Mutating a nanobody against a DUF3194 domain-containing protein

The target is a DUF3194 domain-containing protein, with this sequence: MPTDETVVETAAEAAQEFVFSRLRRSDVDDLDVTVTFEDGVLTVDVYVLAPDVDEDVETIADDAALTAQSAVDDLFSE

The starting nanobody, numbered sequentially rather than by an antibody scheme: QVQLVESGGGLVQVGGSLRLSCVVSGSNSSILDFGWYRQAPGKRREMVADIMASGSLDYAGSVKGRFTISRDNAKKTSYLQMNNVKPEDTGVYYCRLIIPRMYWGQGTQVTVSS

Here is the predicted structure of the unmutated complex.
């Protein structure tokens, strides 16, 4: 069984990796990934500030959070 | 609290060398994803060099071959060695850390005099 610490770390890493798969580090002014795992419930909030990009940053942040949840689901399937 | 403190900036002559340091406090991460960025007045902040957690290196084309980024994970410090500096290297240099939240230092001024 994965520990709570492992779950949080897995989610945070997955979210960060997704953001930087879609945006260059040089275009991102701020990134904040907040993860909580309480009573078996994972919450992932992703904040990205990238004012000079053409990409839809809100969608990227939402997709990063979904990617993090999927990565944690995979951790429990193993 | 994670804090980043840059040092080593100052006045340097064209063609000279300068070494910048960035010390991280308040982090217990053992492998640190550092970047160095710079901003001249009236210009956008630009990437200078990245040293990723994996150890992969990336440099802006304008500094490749002249600048070297490194880190000492035990000291939680990143270095930027600036050689053969040019007037266009003038600006405020910022250290950036990702773990996974992004942190920025306050910046250190580098001024290249002709």
């Amino acid at each position: 069984m994965p520990t709570d610490e492992t779950v949080v770390e897995t989610a945070a890493e997955a979210a960060q990796e997704f953001v930087f798969s879609r945006l260059r580090r040089s275009d991102v002014d701020d990134l904040d990934v907040t993860v909580t795992f309480e009573d078996g419930v994972l919450t992932v909030d992703v904040y990205v500030l990238a004012p000079d990009v053409d990409e839809d940053v809100e969608t990227i942040a939402d997709d990063a959070a979904l990617t993090a949840q999927s990565a944690v689901d995979d951790l429990f399937s193993e | 609290q994670v804090q980043l403190v840059e040092s080593g900036g100052g006045l340097v002559q064209v063609g000279g060398s300068l070494r910048l340091s960035c010390v991280v406090s308040g982090s217990n991460s053992s492998i640190l994803d550092f970047g160095w960025y710079r901003q001249a007045p009236g210009k956008r902040r630009e990437m200078v060099a990245d040293i990723m957690a994996s150890g992969s290196l990336d440099y802006a084309g304008s500094v490749k071959g002249r600048f070297t980024i490194s880190r000492d994970n035990a000291k939680k410090t990143s270095y930027l060695q600036m050689n053969n500096v040019k007037p266009e290297d003038t600006g405020v240099y910022y250290c950036r850390l990702i773990i996974p939240r992004m942190y920025w230092g306050q910046g250190t001024q580098v001024t290249v005099s002709s």

Every structure and outcome here is a computed prediction, and none has been confirmed by experiment.

1. We begin with Arg96→Ser in the nanobody's CDR3, where the arginine sits close to another positive charge, the target's Arg25. Against the starting design, our current lead, this likely loses on binding. The model cannot place the mutant with confidence. Removing a repulsion might seem helpful, and the contacts do not explain the loss.

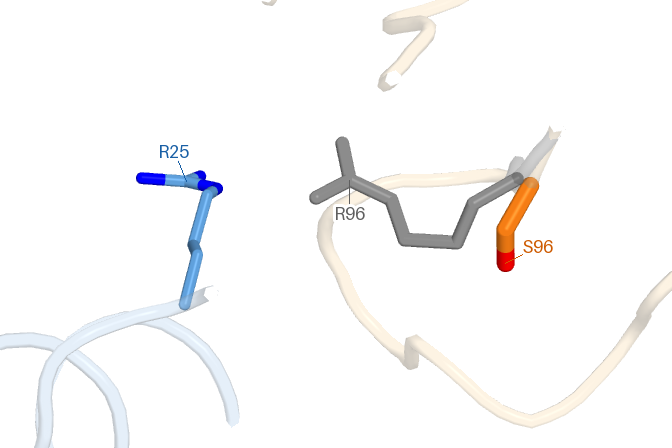
Arg96→Ser beside target Arg25, overlaid on the earlier pose, with the old side chain gray, the new one orange and target residues blue. Throughout, dashed lines are the polar contacts of just the one model drawn; a bond that most other predictions lack is treated as absent in the text.

2. Next we pair Asp50→Thr in CDR2 with Ile98→Thr in CDR3. The aspartate grazes target Arg25, while the isoleucine packs against Gln16 and Phe20 on a target helix. The predicted change in binding is a decrease, and no reliable pose emerges. Threonine may be too small and polar for Phe20, though either mutation could be responsible.

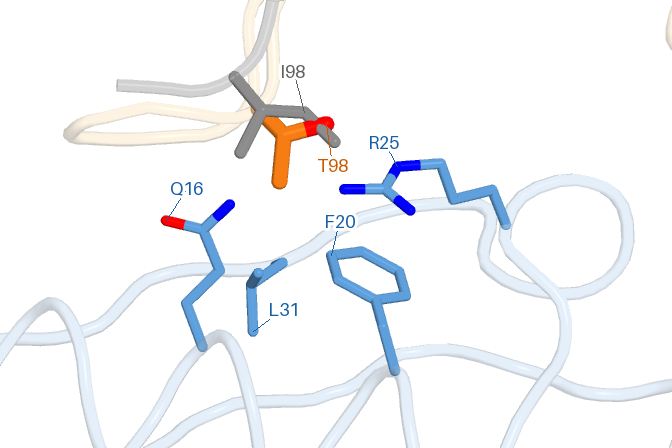
Ile98→Thr overlaid on the earlier pose, with target Gln16, Phe20, Arg25 and Leu31.

3. Now Ile98→Thr comes with Met102→Tyr, also in CDR3. Ile98 rests on target Gln16 and Phe20; Met102 lies against target Val28, Asp30 and Leu31, and shares a backbone hydrogen bond with Leu31. The prediction classes this mutant as affinity-reducing. Its placement is uncertain. Both mutations replace nonpolar side chains with hydroxyl-bearing ones, which may disturb the packing.

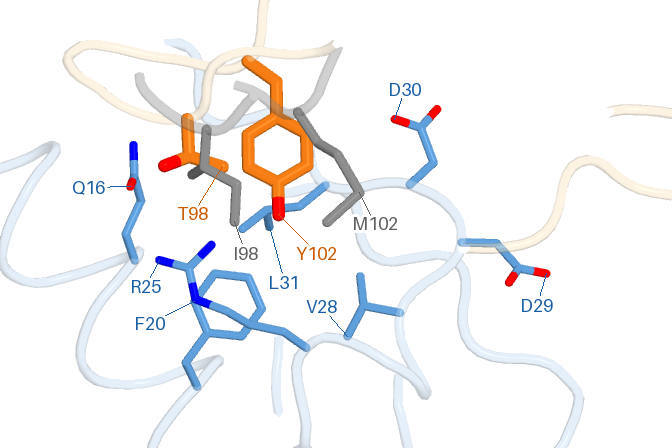
Met102→Tyr and Ile98→Thr, with target Gln16, Phe20, Arg25 and Val28 through Leu31.

4. Take Asp33→Ser in CDR1 together with Arg101→Phe in CDR3. Both original residues form salt bridges, Asp33 with target Arg25 and Arg101 with target Asp32. Against the current lead, the pair likely loses on binding, and the model settles on no trustworthy complex. Neither replacement carries a charge, so the lost bridges are a plausible cause, although we cannot weigh them separately.

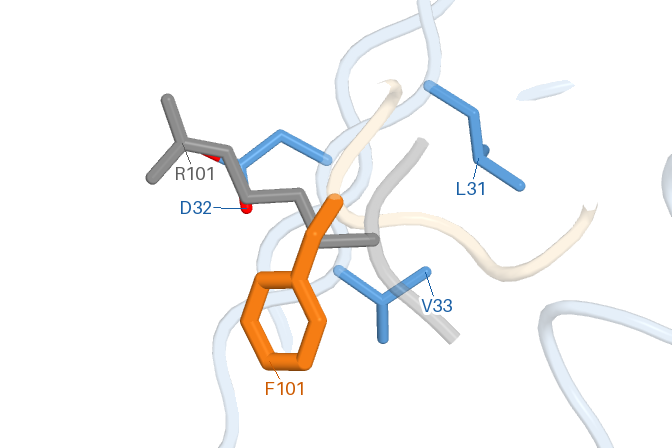
Arg101→Phe overlaid on the earlier pose, with target Leu31, Asp32 and Val33.

5. Here the mutations are Asp50→Tyr, at the fringe of target Arg25, and Pro100→Leu, where the CDR3 proline packs against Val33 on a target strand. The computed effect on binding is a decrease. Without a dependable pose, we cannot tell which larger side chain causes the trouble.

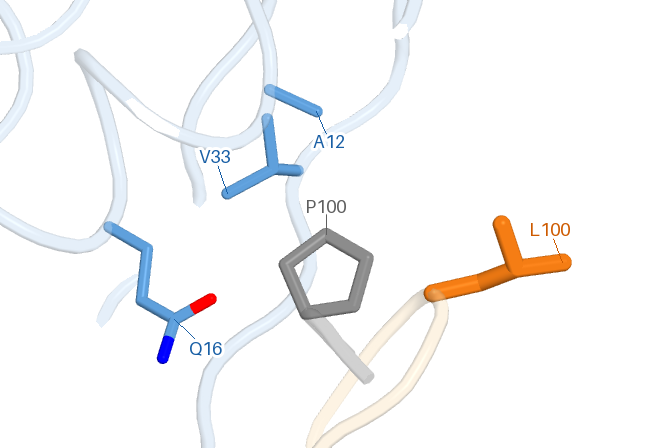
Pro100→Leu overlaid on the earlier pose, with target Ala12, Gln16 and Val33.

6. Now Pro100→Gly alone removes the ring that rests on target Val33. This mutant is predicted to be strongly affinity-enhancing, and it becomes the current lead. The backbone of Gly100 hydrogen-bonds to target Gln16 and to the backbone of target Val33. The nanobody's Ile98 and Ser30 add backbone hydrogen bonds to target Gln16 and Glu9, respectively, and its Arg96 packs against target Arg25. In exchange, Arg45 gives up a salt bridge to target Asp29, and Met102 lets go of target Leu31. Proline has no backbone NH and restricts the chain, so replacing it probably lets the loop pair with the target strand here.

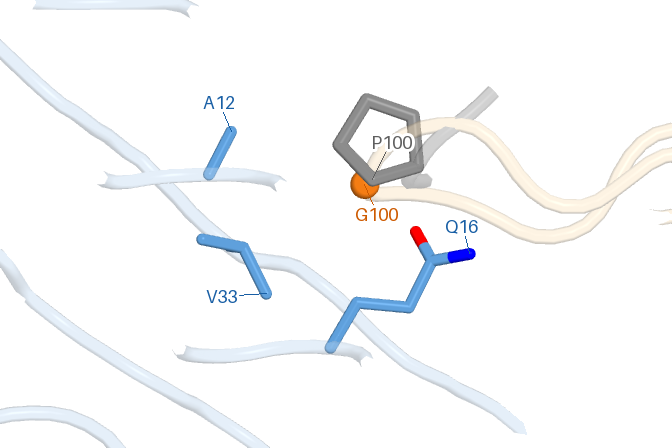
Pro100→Gly, with target Ala12, Gln16 and Val33.

7. On that background we try Met52→Arg and Gly100→Ile. Met52, in CDR2, packs against target Arg25, and Gly100 bonds to target Gln16 and Val33. Against the current lead, this likely loses on binding by a wide margin. No convincing pose remains. The new arginine could repel target Arg25, or isoleucine, which branches next to the backbone, could hinder the loop's fit.

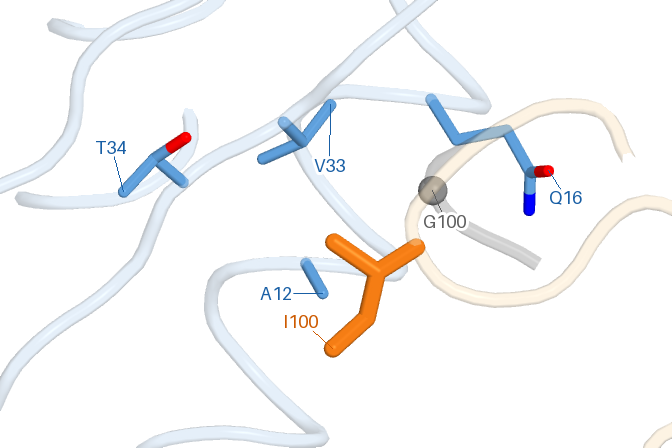
Gly100→Ile, with target Ala12, Gln16, Val33 and Thr34.

8. The next mutant combines Ser30→His in CDR1 with Gly100→Val. The serine hydrogen-bonds to target Glu9, and the glycine to target Gln16 and Val33. Predicted binding shows a large decrease, and again the placement is unreliable. Valine shares isoleucine's branching, which suggests a common problem, but the histidine may also contribute.

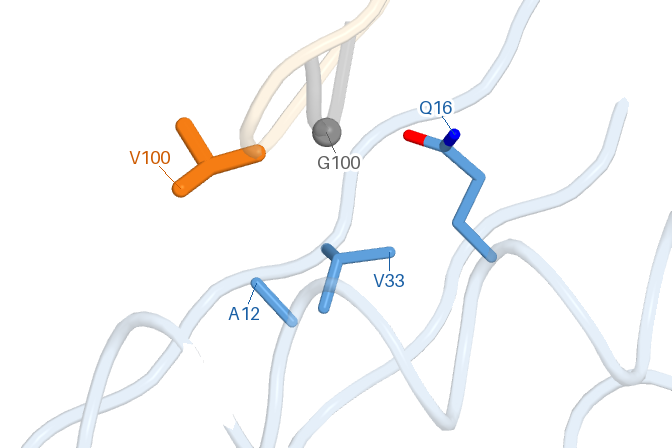
Gly100→Val, with target Ala12, Gln16 and Val33.

9. Consider Asp50→Glu with Arg101→Ile. Asp50 only brushes target Arg25, whereas Arg101 packs against target Asp32 and forms a salt bridge with it. The model rates this mutant as strongly affinity-reducing and cannot position it confidently. Glutamate keeps its predecessor's charge and isoleucine does not, so the missing bridge is a natural suspect, though it is not tested alone.

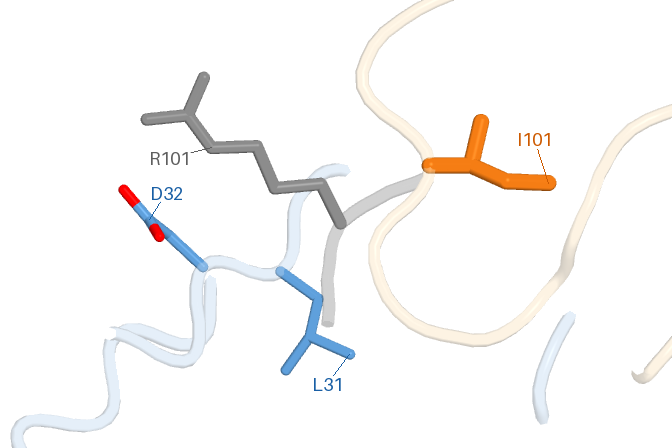
Arg101→Ile overlaid on the earlier pose, with target Leu31 and Asp32.

10. We turn to Ile99→His and Met102→Leu, both in CDR3. Ile99 skims target Gln16, and Met102 now packs against target Val28 and Asp30. Against the current lead, the pair likely wins on binding, and both mutations carry forward. His99 makes just as little contact, while Leu102 keeps methionine's partners and also reaches target Leu31. Elsewhere, the nanobody's Ser30 and Ile31 release target Glu9 and Glu13. Leucine's fuller nonpolar packing may explain the gain, but histidine could share the credit.

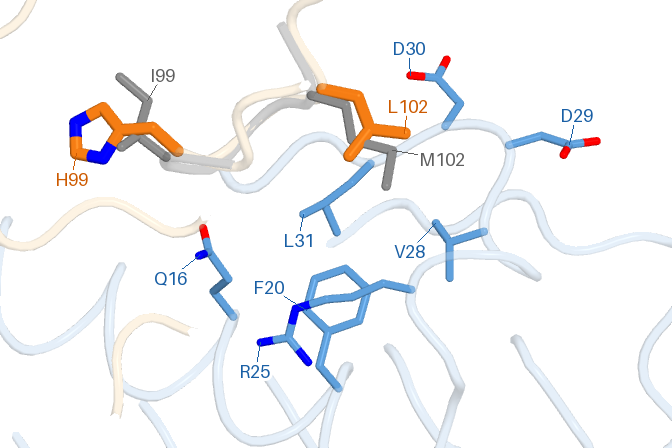
Met102→Leu and Ile99→His, with target Gln16, Phe20, Arg25 and Val28 through Leu31.

11. Leu102→Lys puts a positive charge where leucine meets target Val28, Asp30 and Leu31. The expected change in binding is a steep decrease, with no credible pose. Nearby aspartates might seem to invite lysine, but this spot apparently needs nonpolar packing more than a complementary charge.

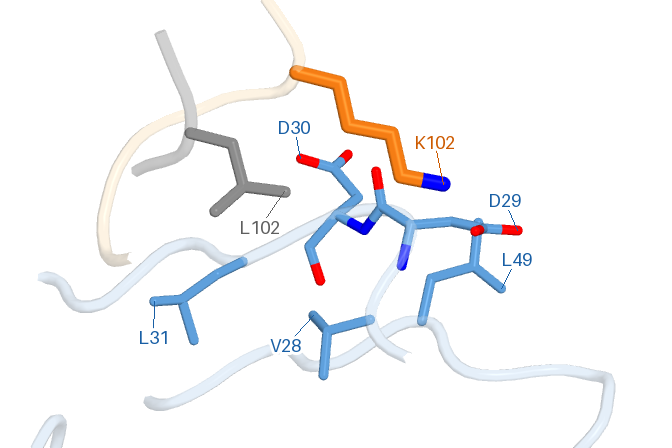
Leu102→Lys overlaid on the earlier pose, with target Val28 through Leu31 and Leu49.

12. Now we make Arg96→Trp and Arg101→Tyr. Arg96 packs against target Arg25 despite their like charges, and Arg101 forms the bridge to target Asp32. This mutant is predicted to be sharply affinity-reducing. The model finds no secure arrangement. The aromatic rings may fit poorly, or the lost bridge may matter most; we cannot separate these effects.

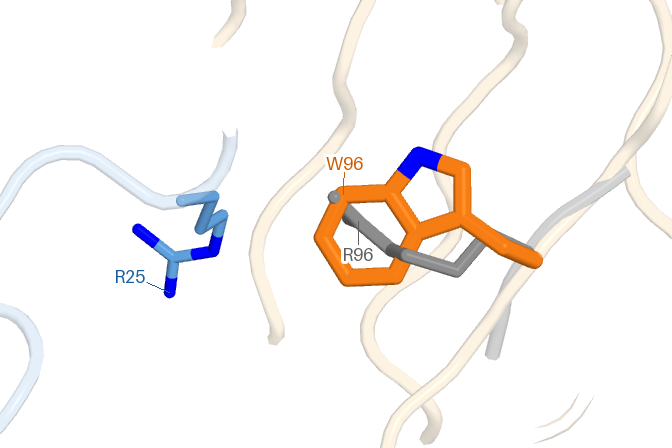
Arg96→Trp overlaid on the earlier pose, with target Arg25.

13. Leu102→Thr places a shorter, polar side chain at the contact with target Val28, Asp30 and Leu31. Against the current lead, it likely loses heavily on binding. The pose shifts, and Thr102 hydrogen-bonds to target Asp30 and to the backbone of Leu31. The nanobody's Ile98 trades target Arg25 for Leu31, and its Tyr37 leaves target Ser26. The new hydrogen bonds seem not to repay the loss of leucine's packing, perhaps because those polar groups must first shed water.

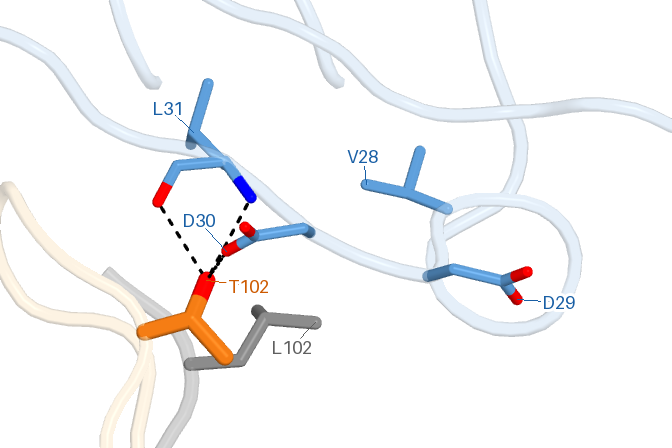
Leu102→Thr, with target Val28 through Leu31.

14. Next come Ile98→Leu and Gly100→Asp. Ile98 packs against target Gln16, Phe20 and Arg25. Both nanobody residues make backbone hydrogen bonds to target Gln16, and Gly100 also pairs with target Val33. Computed binding undergoes a large decrease. Leu98 still touches Gln16 and Phe20 but not Arg25, and Asp100 keeps the Val33 pairing, yet both bonds to Gln16 disappear. Framework residues Tyr37, Arg44 and Arg45 gain target contacts, apparently without compensating. A looser hold on the helix may be the cost, and an aspartate may be unwelcome on this acidic target.

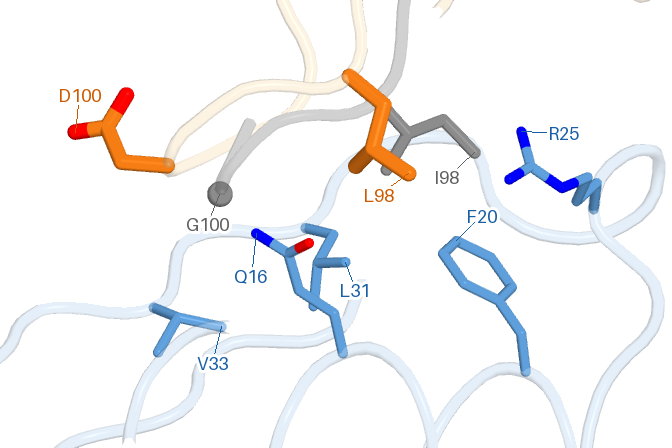
Ile98→Leu and Gly100→Asp, with target Gln16, Phe20, Arg25, Leu31 and Val33.

15. At the same positions, facing target Gln16, Phe20, Arg25 and Val33, we try Ile98→Met and Gly100→Asn. The prediction is that this mutant is strongly affinity-reducing. Met98 retains the packing but loses its backbone bond to Gln16, while Asn100 keeps both of glycine's bonds. The nanobody's Arg44 gains a salt bridge to target Asp29, and Leu102 a backbone bond to target Leu31. However, Arg101 loses its bridge to target Asp32, and Tyr37 leaves target Ser26. Those losses may contribute, but the contacts hardly explain so large a drop.

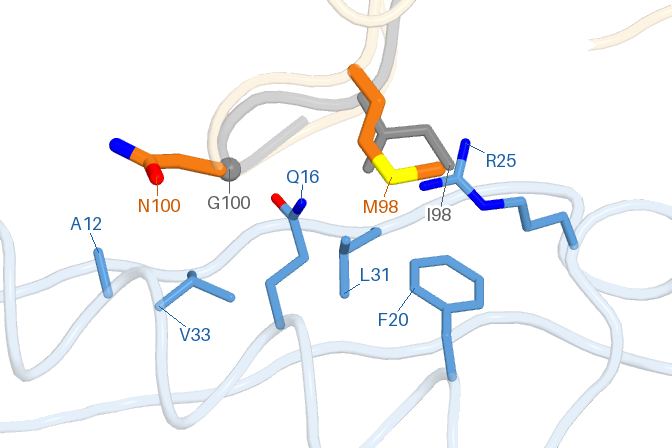
Ile98→Met and Gly100→Asn, with target Ala12, Gln16, Phe20, Arg25, Leu31 and Val33.

16. Gly100→Asn now comes with Asp50→Thr. In the current lead, Asp50 packs against target Arg25, and Gly100 bonds to target Gln16 and Val33. Against that design, the pair likely loses a great deal on binding. The nanobody adopts a different pose, with Thr50 hydrogen-bonded to target Arg22 and Asn100 just grazing target Asp74. The original fit seems to be destabilized, though we cannot say by which mutation.

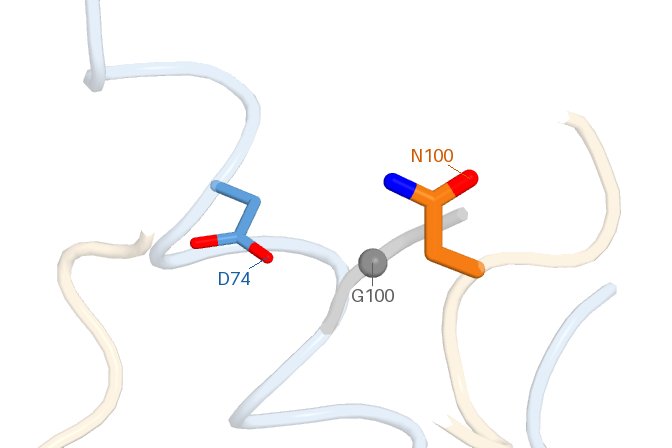
Gly100→Asn with target Asp74, showing the earlier nanobody overlaid on the new pose.

17. We combine Ala53→Gly in CDR2 with Gly100→Phe. Ala53 has no consistent target contact, while Gly100 holds target Gln16 and Val33 through its backbone. The predicted change in binding is an increase, making this the current lead. Phe100 keeps both bonds and adds packing against Ala12, Glu13 and Gln16 on the target helix. Gly53 only brushes target Arg25. Arg101 gains a hydrogen bond to target Thr34, while Ile98 loses its backbone bond to Gln16. So there is room for a large side chain at position 100. A flat ring probably covers the helix without disturbing the strand pairing, although Gly53 may help too.

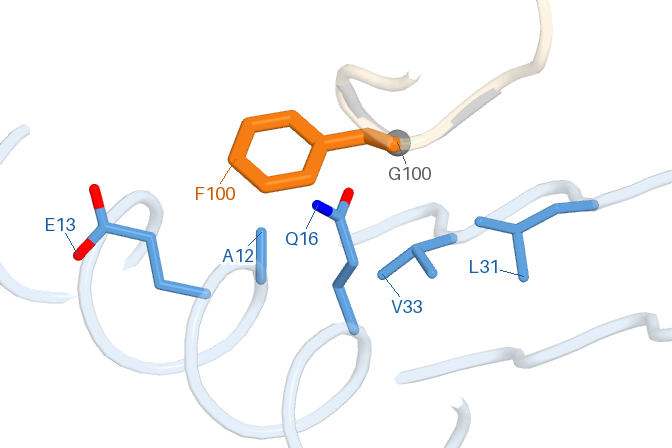
Gly100→Phe, with target Ala12, Glu13, Gln16, Leu31 and Val33.

18. Leu102→Ser shortens a side chain that now spans target Val28, Asp29, Asp30 and Leu31. The model classes this mutant as strongly affinity-reducing. Ser102 packs only against Asp30, although it hydrogen-bonds to the backbone of Leu31. The nanobody's Arg96 gains bonds to the target backbone at Arg25 and Val28, but Asp33 stops packing against target Arg25, and Ile98 against target Gln16. As with threonine, extra hydrogen bonds appear to be a poor substitute for leucine's nonpolar surface.

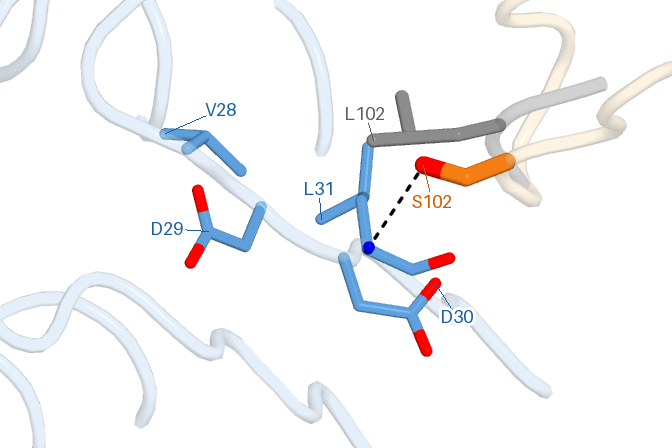
Leu102→Ser, with target Val28 through Leu31.

19. Here we make Phe100→Val and Leu102→Asp. The ring covers target Ala12, Glu13 and Gln16, and the leucine covers target Val28 through Leu31. Against the current lead, this likely loses badly on binding, and no pose is trustworthy. Valine probably cannot replace the ring's packing, and aspartate would put a negative charge beside target Asp29 and Asp30. Either could be costly.

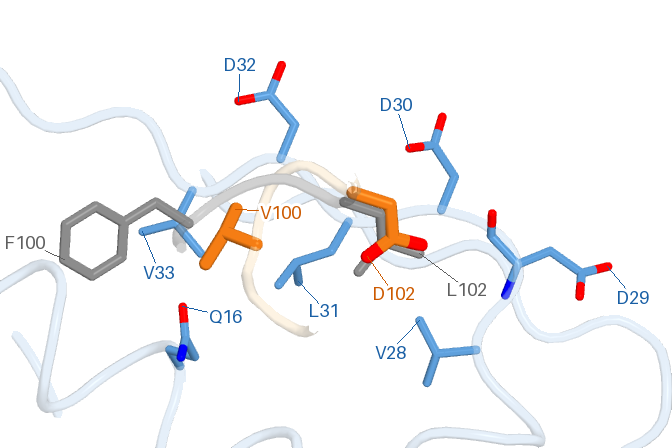
Phe100→Val and Leu102→Asp overlaid on the earlier pose, with target Gln16 and Val28 through Val33.

The best design overall is mutant 17, which carries Ala53→Gly, Ile99→His, Pro100→Phe and Met102→Leu. Its interface is modelled with confidence, and it is predicted to bind far better than the starting nanobody.

Its sequence is: QVQLVESGGGLVQVGGSLRLSCVVSGSNSSILDFGWYRQAPGKRREMVADIMGSGSLDYAGSVKGRFTISRDNAKKTSYLQMNNVKPEDTGVYYCRLIHFRLYWGQGTQVTVSS

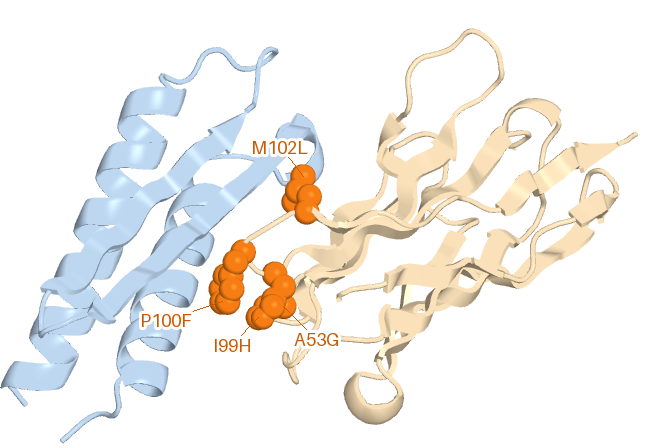
The whole final complex, with the target pale blue, the nanobody pale orange and the side chains that differ from the start as orange spheres.

So what does this target want? The predictions favor a CDR3 that pairs with the target strand while packing against the neighboring helix. At nanobody position 100, they favor a backbone able to bond with target Val33 and Gln16. Glycine allows this, and phenylalanine adds a ring against Ala12, Glu13 and Gln16. At position 102, they favor leucine across target Val28 through Leu31. Ile98 against target Phe20 and Arg101 against target Asp32 look worth keeping, although neither is ever mutated alone. Around target Arg25, the best design retains the Asp33 salt bridge, the Met52 packing and Arg96. Its framework adds Tyr37 and Met47 against target Ser26, and Arg44 bridging to target Asp52.

The predictions argue against proline at position 100 and, more tentatively, against aliphatic side chains, aspartate or asparagine there, all tried only alongside other mutations. They also argue against charged or small polar side chains at position 102, even when these add hydrogen bonds, and against trimming Arg96 to serine simply because it sits near a like charge.